# Nanobody mutations against an archaeal DUF4258 domain-containing protein

The target was a DUF4258 domain-containing protein from Archaea.

Target sequence: MNKDIQFTKHASNMLKERKLTRKLIIDSIKTPDFREDGDGGIWYAIKKVGPRFLRVVISGKKKPYKVVTIYYDRRLRILNGKKETKK

Starting nanobody, numbered sequentially along the chain: QVQLQESGGGLEQPGGSLRLSCATSGVIVLILRMGWYRQAPGKQRELVATFDIGGYTKYADFVEGRFTISRDNAKNTVYLQMNGLRPEDTAVYYCHADVFLRRTFDEADYWGQGTQVTVSS

This is the structural model for those sequences.
Amino acid sequence: MNKDIQFTKHASNMLKERKLTRKLIIDSIKTPDFREDGDGGIWYAIKKVGPRFLRVVISGKKKPYKVVTIYYDRRLRILNGKKETKK
Amino acid sequence: QVQLQESGGGLEQPGGSLRLSCATSGVIVLILRMGWYRQAPGKQRELVATFDIGGYTKYADFVEGRFTISRDNAKNTVYLQMNGLRPEDTAVYYCHADVFLRRTFDEADYWGQGTQVTVSS
Repeated sequence: MNKDIQFTKHASNMLKERKLTRKLIIDSIKTPDFREDGDGGIWYAIKKVGPRFLRVVISGKKKPYKVVTIYYDRRLRILNGKKETKK
Repeated sequence: QVQLQESGGGLEQPGGSLRLSCATSGVIVLILRMGWYRQAPGKQRELVATFDIGGYTKYADFVEGRFTISRDNAKNTVYLQMNGLRPEDTAVYYCHADVFLRRTFDEADYWGQGTQVTVSS
């Protein structure tokens, strides 16, 4: 039984709606292209998926992690090999 | 706790317009999705429109381009602009929010009390 990564009801619904697999999300958490910290124990795993950037919103600083939601972040782009946030 | 307050309902004629607002108050954490549902007499509550944290919108088929959901990020307020109103749009409209509570590290959902929209000739 995999207990390292759990999905909220909302995150599970996002997988269906955006036709994303749990494997892709788990891989994105394990080997993200970028990682960002947020407020209140939230952090982000960011993974390039084709021309888009998938943002995985995670709660928990240590396992088990809880995937809170998942979406493509349209603000992000690659400039000179580095991630950039559009203004 | 999170509380939702709807406003903007009322009586309108066919072809008219209304703008519904839903403001969140209380302990704000991470709002994952907000939107509007409606319930007409004798019918089940049904989705009208949602707006999620990623900026994605979803509309029920019956909206047929007449309604637009939007969000004021600064105010944690979601709007439903309703144009081209029809008598079949008559219903109680409920605001709904799906949130993540940082304090309990848990998901919760909240409903507003509802606002009546009545469209008559």

All structures and effects described here were computed, and none was confirmed by experiment.

## Trial 1: Y56->R

Binder Y56, in CDR2, lay against target R18 and R74. With arginine in its place, predicted affinity decreased, and the starting design remained the baseline. The new side chain sat close to target R18, so repulsion between positive charges probably replaced a useful aromatic contact.

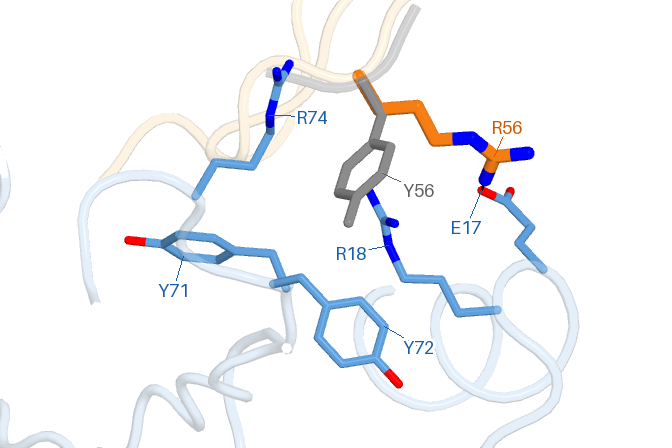
Y56->R near target R18 and R74, with the old side chain gray, the new one orange and target residues blue. These views use one predicted model apiece and draw its polar contacts as dashes; a bond that most other predictions lack is treated as absent in the text.

## Trial 2: L32->W + G54->I

In CDR1, L32 contacted target H10, V68 and T69, while G54 in CDR2 grazed target Y71 and R74. Predicted affinity fell sharply, and the pair was discarded. The variant could not be placed reliably on the target. Added bulk may have been responsible, but the two effects could not be separated.

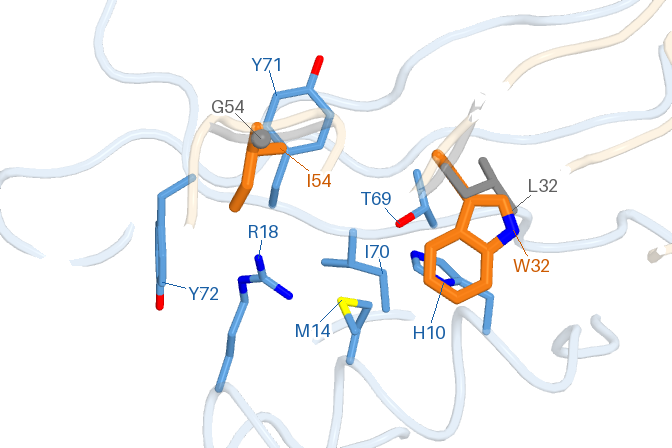
L32->W + G54->I laid onto the earlier pose, with target H10, T69 and Y71.

## Trial 3: L30->S

CDR1 residue L30 made only marginal contact with target V57 and V68. The calculation disfavored serine, so leucine stayed. S30 had no consistent partner, binder R102 left target G40, and binder D52 came near the like-charged target E17. Leucine may have helped position the loops despite its small direct role.

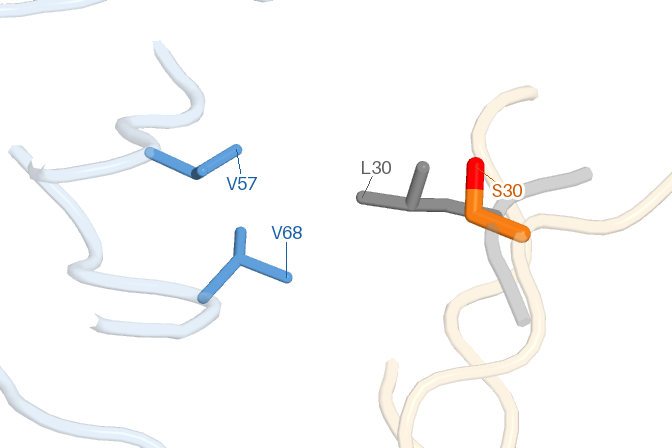
L30->S beside target V57 and V68.

## Trial 4: L30->P + Y56->H

This trial replaced both L30, at the edge of target V57 and V68, and Y56, against target R18 and R74. The variant came out far behind in the prediction and was dropped. Its binding geometry was uncertain, leaving no contacts to interpret. Proline restricts the backbone and histidine offers a smaller ring, so either could have contributed.

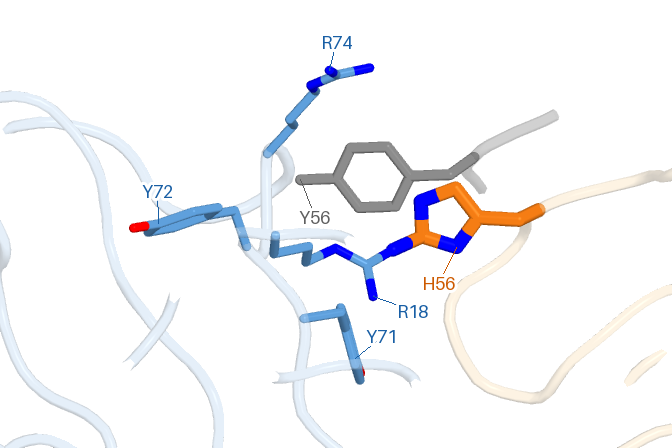
Y56->H with target R18, Y71, Y72 and R74.

## Trial 5: F105->R

F105, in CDR3, formed a hydrogen bond to target K66 through its backbone. Predicted affinity rose with arginine, and this variant became the baseline. R105 kept that bond, rested against K66, and added hydrogen bonds to the target S59 side chain and the backbone of S59 and P64. Its long reach and hydrogen-bond donors apparently exploited polar groups that phenylalanine could not, outweighing the loss of binder R102's contact with target G40.

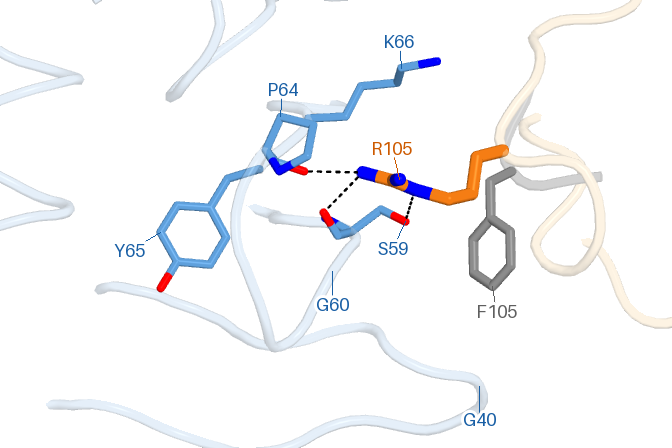
F105->R among target S59, P64 and K66.

## Trial 6: G54->F

In the baseline, G54 only brushed target Y71. Phenylalanine made the modelled interaction much weaker and was not kept. The ring reached target R55 and Y71, but the salt bridge from binder D52 to target R18 disappeared, as did the packing of binder E107 against target T8. Accommodating a large side chain probably displaced more valuable contacts.

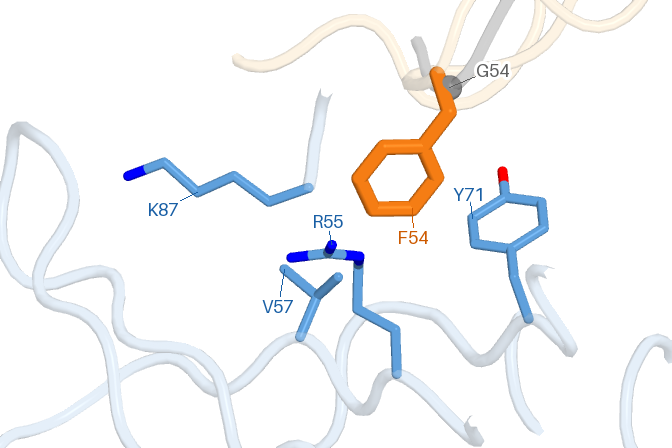
G54->F near target R55 and Y71, with the old binder laid onto the new pose.

## Trial 7: R102->L

R102, in CDR3, was in loose contact with target D39, G40 and I42. Leucine was favored by the calculation and joined R105 in the baseline. L102 settled against target I42, a nonpolar partner likely better suited to leucine than to a charged side chain. The gain came although binder D98 lost its hydrogen bond to target H10 and binder F100 lost contact with target T8.

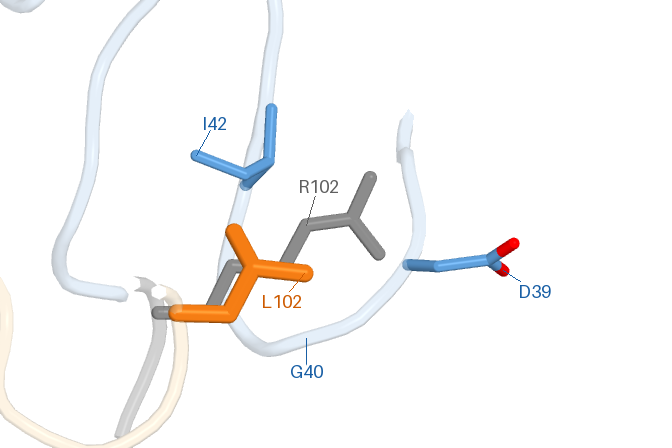
R102->L beside target D39, G40 and I42.

## Trial 8: F100->N

The ring of F100, in CDR3, spanned target I42, S59, K66 and V68. Predicted affinity decreased greatly, so phenylalanine was retained. Of those partners, N100 kept only V68. Binder L32 also lost target V68, and binder R105 lost its backbone hydrogen bond to target K66, its positive charge now close to that lysine. A small polar residue seemed unable to fill the site or support its neighbors.

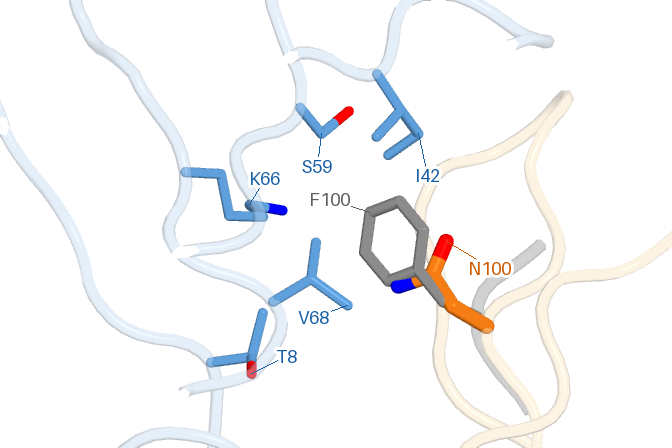
F100->N with target I42, S59, K66 and V68.

## Trial 9: G54->I + L102->F

G54 lay at the fringe of target Y71, Y72 and R74, and L102 rested on target I42. This combination came out behind in the prediction, leaving the baseline unchanged. I54 met target Y71, F102 covered target G40 and I42, and binder D106 gained a salt bridge to target K66, while binder E107 lost its packing with target T8. These mostly added contacts did not explain the decline, and neither mutation was isolated.

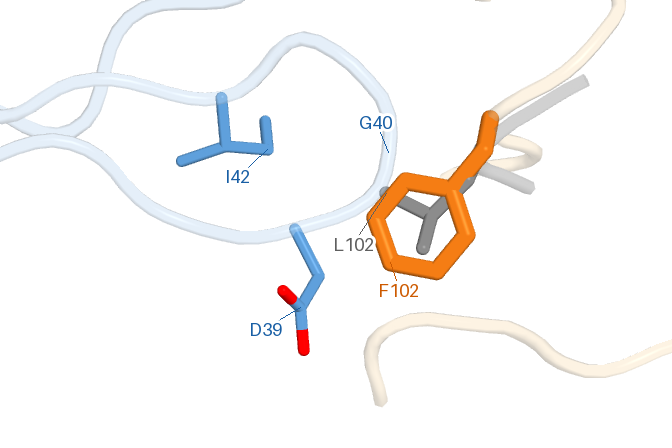
L102->F with target D39, G40 and I42.

## Trial 10: L32->W

L32, which sat against target H10, V68 and T69, was now mutated alone. The modelled interaction got weaker, and tryptophan was rejected. W32 kept H10 and T69 but not V68, and binder R33 lost its salt bridge to target E17. The larger ring probably fitted the space poorly and disturbed the adjacent residue.

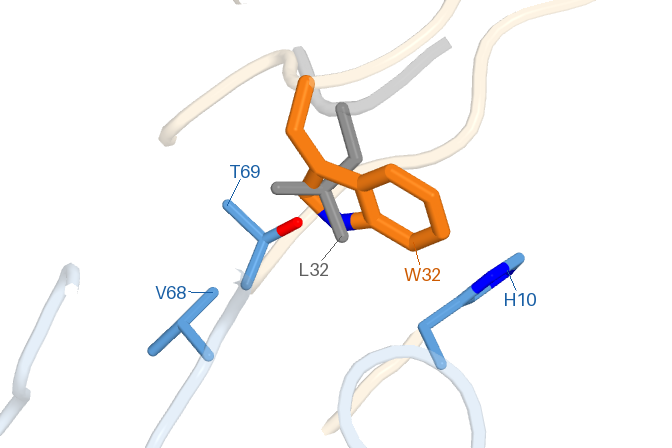
L32->W against target H10, V68 and T69.

## Trial 11: I28->G + R33->I

Within CDR1, I28 had no persistent target contact, whereas R33 formed a salt bridge with target E17. Predicted affinity increased, and both mutations entered the baseline. G28 remained without a partner, I33 lay against target H10, binder K58 took over the pairing with E17, and binder F100 regained target T8. Adding a nonpolar contact while keeping E17 paired may have helped, although an effect of glycine on the loop could not be excluded.

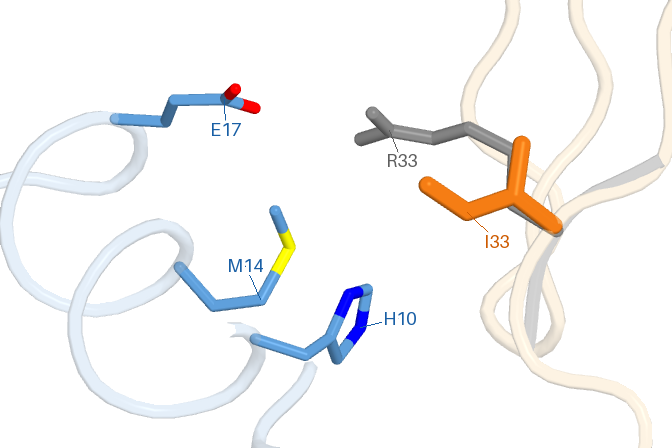
R33->I with target H10, M14 and E17.

## Trial 12: L32->F + F100->Q

L32 contacted target H10, V68 and T69, next to the patch of target T8, S59, K66 and V68 covered by F100. The calculation strongly disfavored the double mutant, which was set aside. The nanobody shifted, with F32 occupying the former F100 patch and Q100 hydrogen-bonding to target S59. Binder D52 traded target R18 for H10 and T69, and binder I53 and G55 lost target Y71 and R74, respectively. Refilling the patch from another position apparently pulled CDR2 out of place.

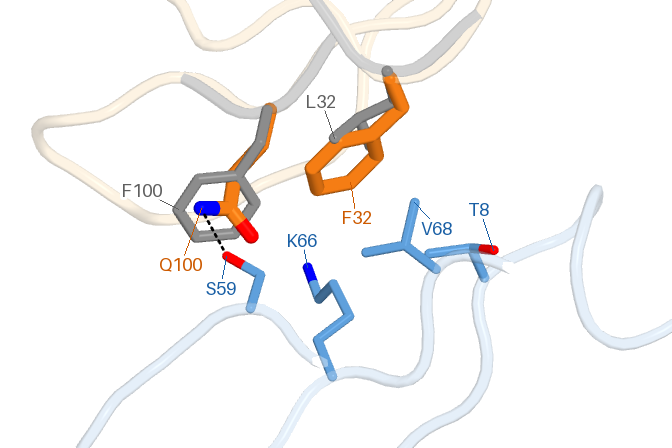
L32->F + F100->Q with target T8, S59, K66 and V68, the old binder laid onto the new pose.

## Trial 13: I33->R + R105->F

Two starting residues were restored, replacing I33 against target H10 and R105 with its hydrogen bonds to target S59, P64 and K66. Predicted affinity fell, and the baseline stood. R33 again paired with target E17, but F105 kept only the backbone bond to K66. Binder G55 and F100 also lost target R74 and T8, respectively. Losing the R105 bonds plausibly contributed, consistent with trial 5, though the share of position 33 was unresolved.

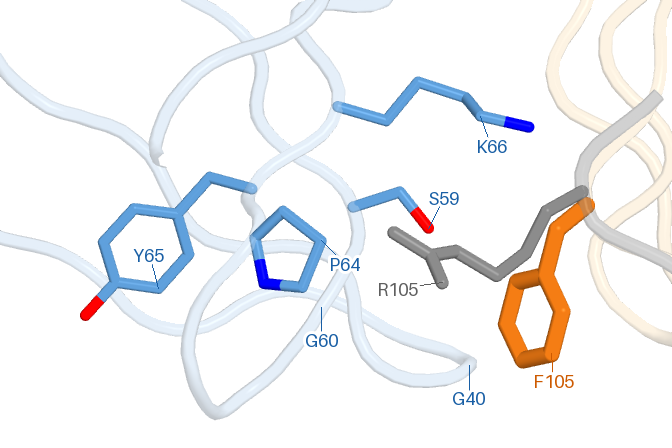
R105->F near target S59, P64 and K66.

## Trial 14: F100->I

Isoleucine replaced the ring that covered target T8, S59, K66 and V68. The modelled interaction became far weaker, and the mutation was not adopted. I100 reached only V68, binder L32 lost that residue, and binder R105 lost its bond to the target S59 side chain. Hydrophobicity alone was evidently insufficient, suggesting that the site needed a broad, flat ring.

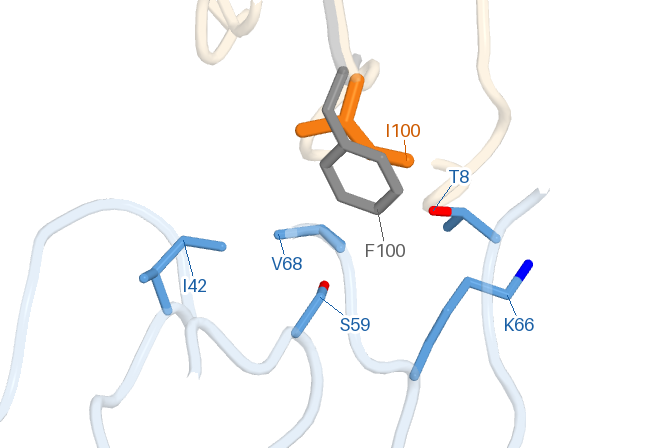
F100->I with target T8, S59, K66 and V68.

## Trial 15: I33->V

I33, in contact with target H10, was shortened to valine. Predicted affinity was essentially unchanged, and the baseline kept isoleucine. V33 only skimmed H10, and binder G55 lost its backbone hydrogen bond to target R74. Neither tight contact at position 33 nor that bond appeared essential.

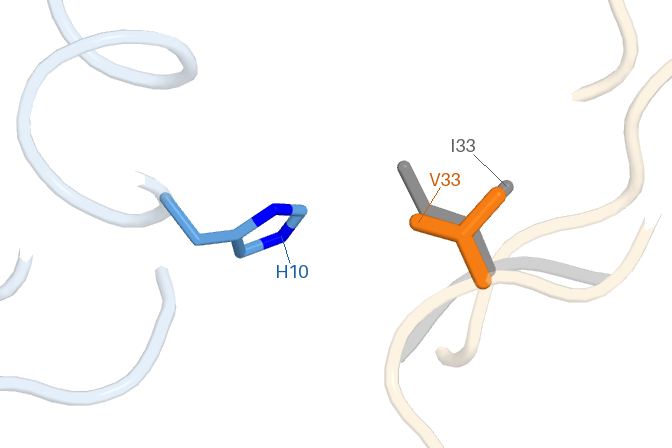
I33->V beside target H10.

## Trial 16: I33->E

The same isoleucine beside target H10 was exchanged for glutamate. This variant came out behind in the prediction and was not carried forward. E33 made little contact with H10, although binder D98 regained its hydrogen bond to that histidine. Since valine had tolerated a similarly loose contact, the cost probably lay in the negative charge, perhaps through proximity to target E17.

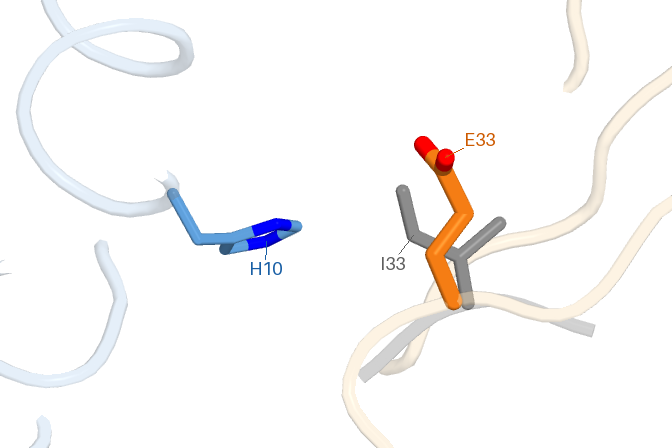
E33 in place of I33 (I33->E), next to target H10.

## Trial 17: F100->Q

F100, lying across target T8, S59, K66 and V68, was changed to glutamine with L32 intact. Predicted affinity fell steeply, so the baseline was retained. Q100 hydrogen-bonded to target S59 and the nanobody moved again, with binder L32 leaving target H10 and T69 and binder D52 leaving target R18. This mutation was thus sufficient for a large loss like that of trial 12, suggesting that the ring anchored the pose.

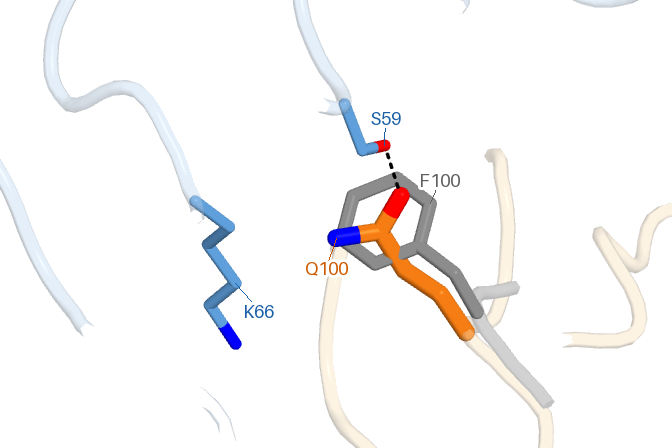
F100->Q with target S59 and K66, the old binder laid onto the new pose.

## Trial 18: R105->Y

R105 was hydrogen-bonded to target S59, P64 and K66. Tyrosine was heavily disfavored by the calculation and was discarded. Y105 kept only the backbone bond to K66, and binder G55 lost its bond to target R74. Like phenylalanine, a rigid ring seemed unable to reproduce arginine's bonding, even with a hydroxyl group.

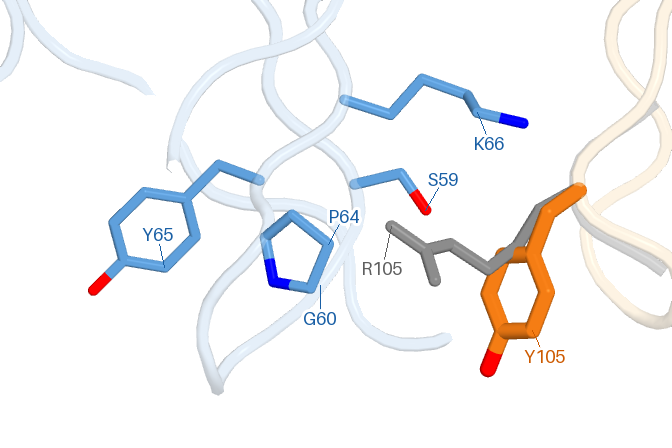
R105->Y among target S59, P64 and K66.

## Trial 19: K58->Y

K58, in CDR2, formed a salt bridge with target E17. Predicted affinity decreased with tyrosine, and lysine was kept. Y58 found no stable partner, so the likely cost was the loss of the positive charge paired with E17.

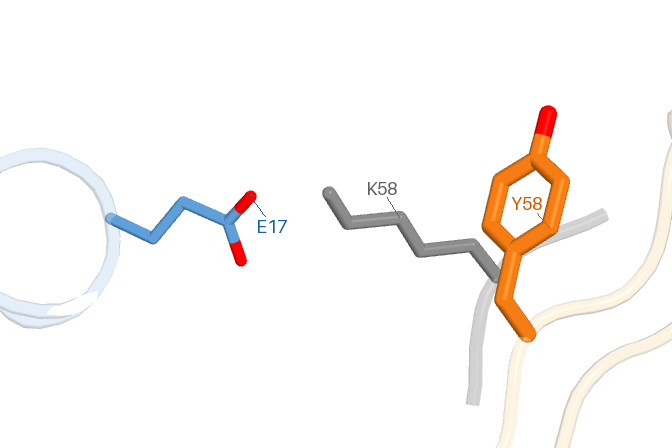
K58->Y near target E17.

## Final design and target preferences

The best design came from trial 11 and carried I28->G + R33->I + R102->L + F105->R. Its predicted affinity was far above that of the start, and its interface was modelled with confidence.

Final sequence: QVQLQESGGGLEQPGGSLRLSCATSGVGVLILIMGWYRQAPGKQRELVATFDIGGYTKYADFVEGRFTISRDNAKNTVYLQMNGLRPEDTAVYYCHADVFLLRTRDEADYWGQGTQVTVSS

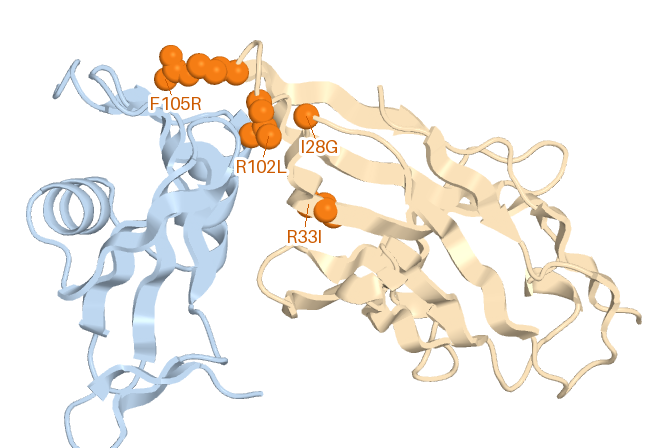
The final complex, with the target pale blue, the binder pale orange and side chains that differ from the start as orange spheres.

The predictions favored a CDR3 with phenylalanine at 100 across target T8, S59, K66 and V68, arginine at 105 bonding to target S59 and P64, and leucine at 102 on target I42. Binder E107, never mutated, also held the target backbone at K9 and H10. In CDR1, they favored leucine at 30 and 32, with isoleucine or valine at 33 near target H10. In CDR2, they favored glycine at 54, tyrosine at 56 against target R18, and lysine at 58 opposite target E17, alongside the untested pairings of binder D52 with target R18 and binder I53 with target Y71.

The calculations argued most strongly against smaller polar or branched residues at binder position 100, tyrosine at 105 and phenylalanine at 54. They also disfavored tryptophan at 32, serine at 30, negative charge at 33, positive charge at 56 and loss of the charge at 58.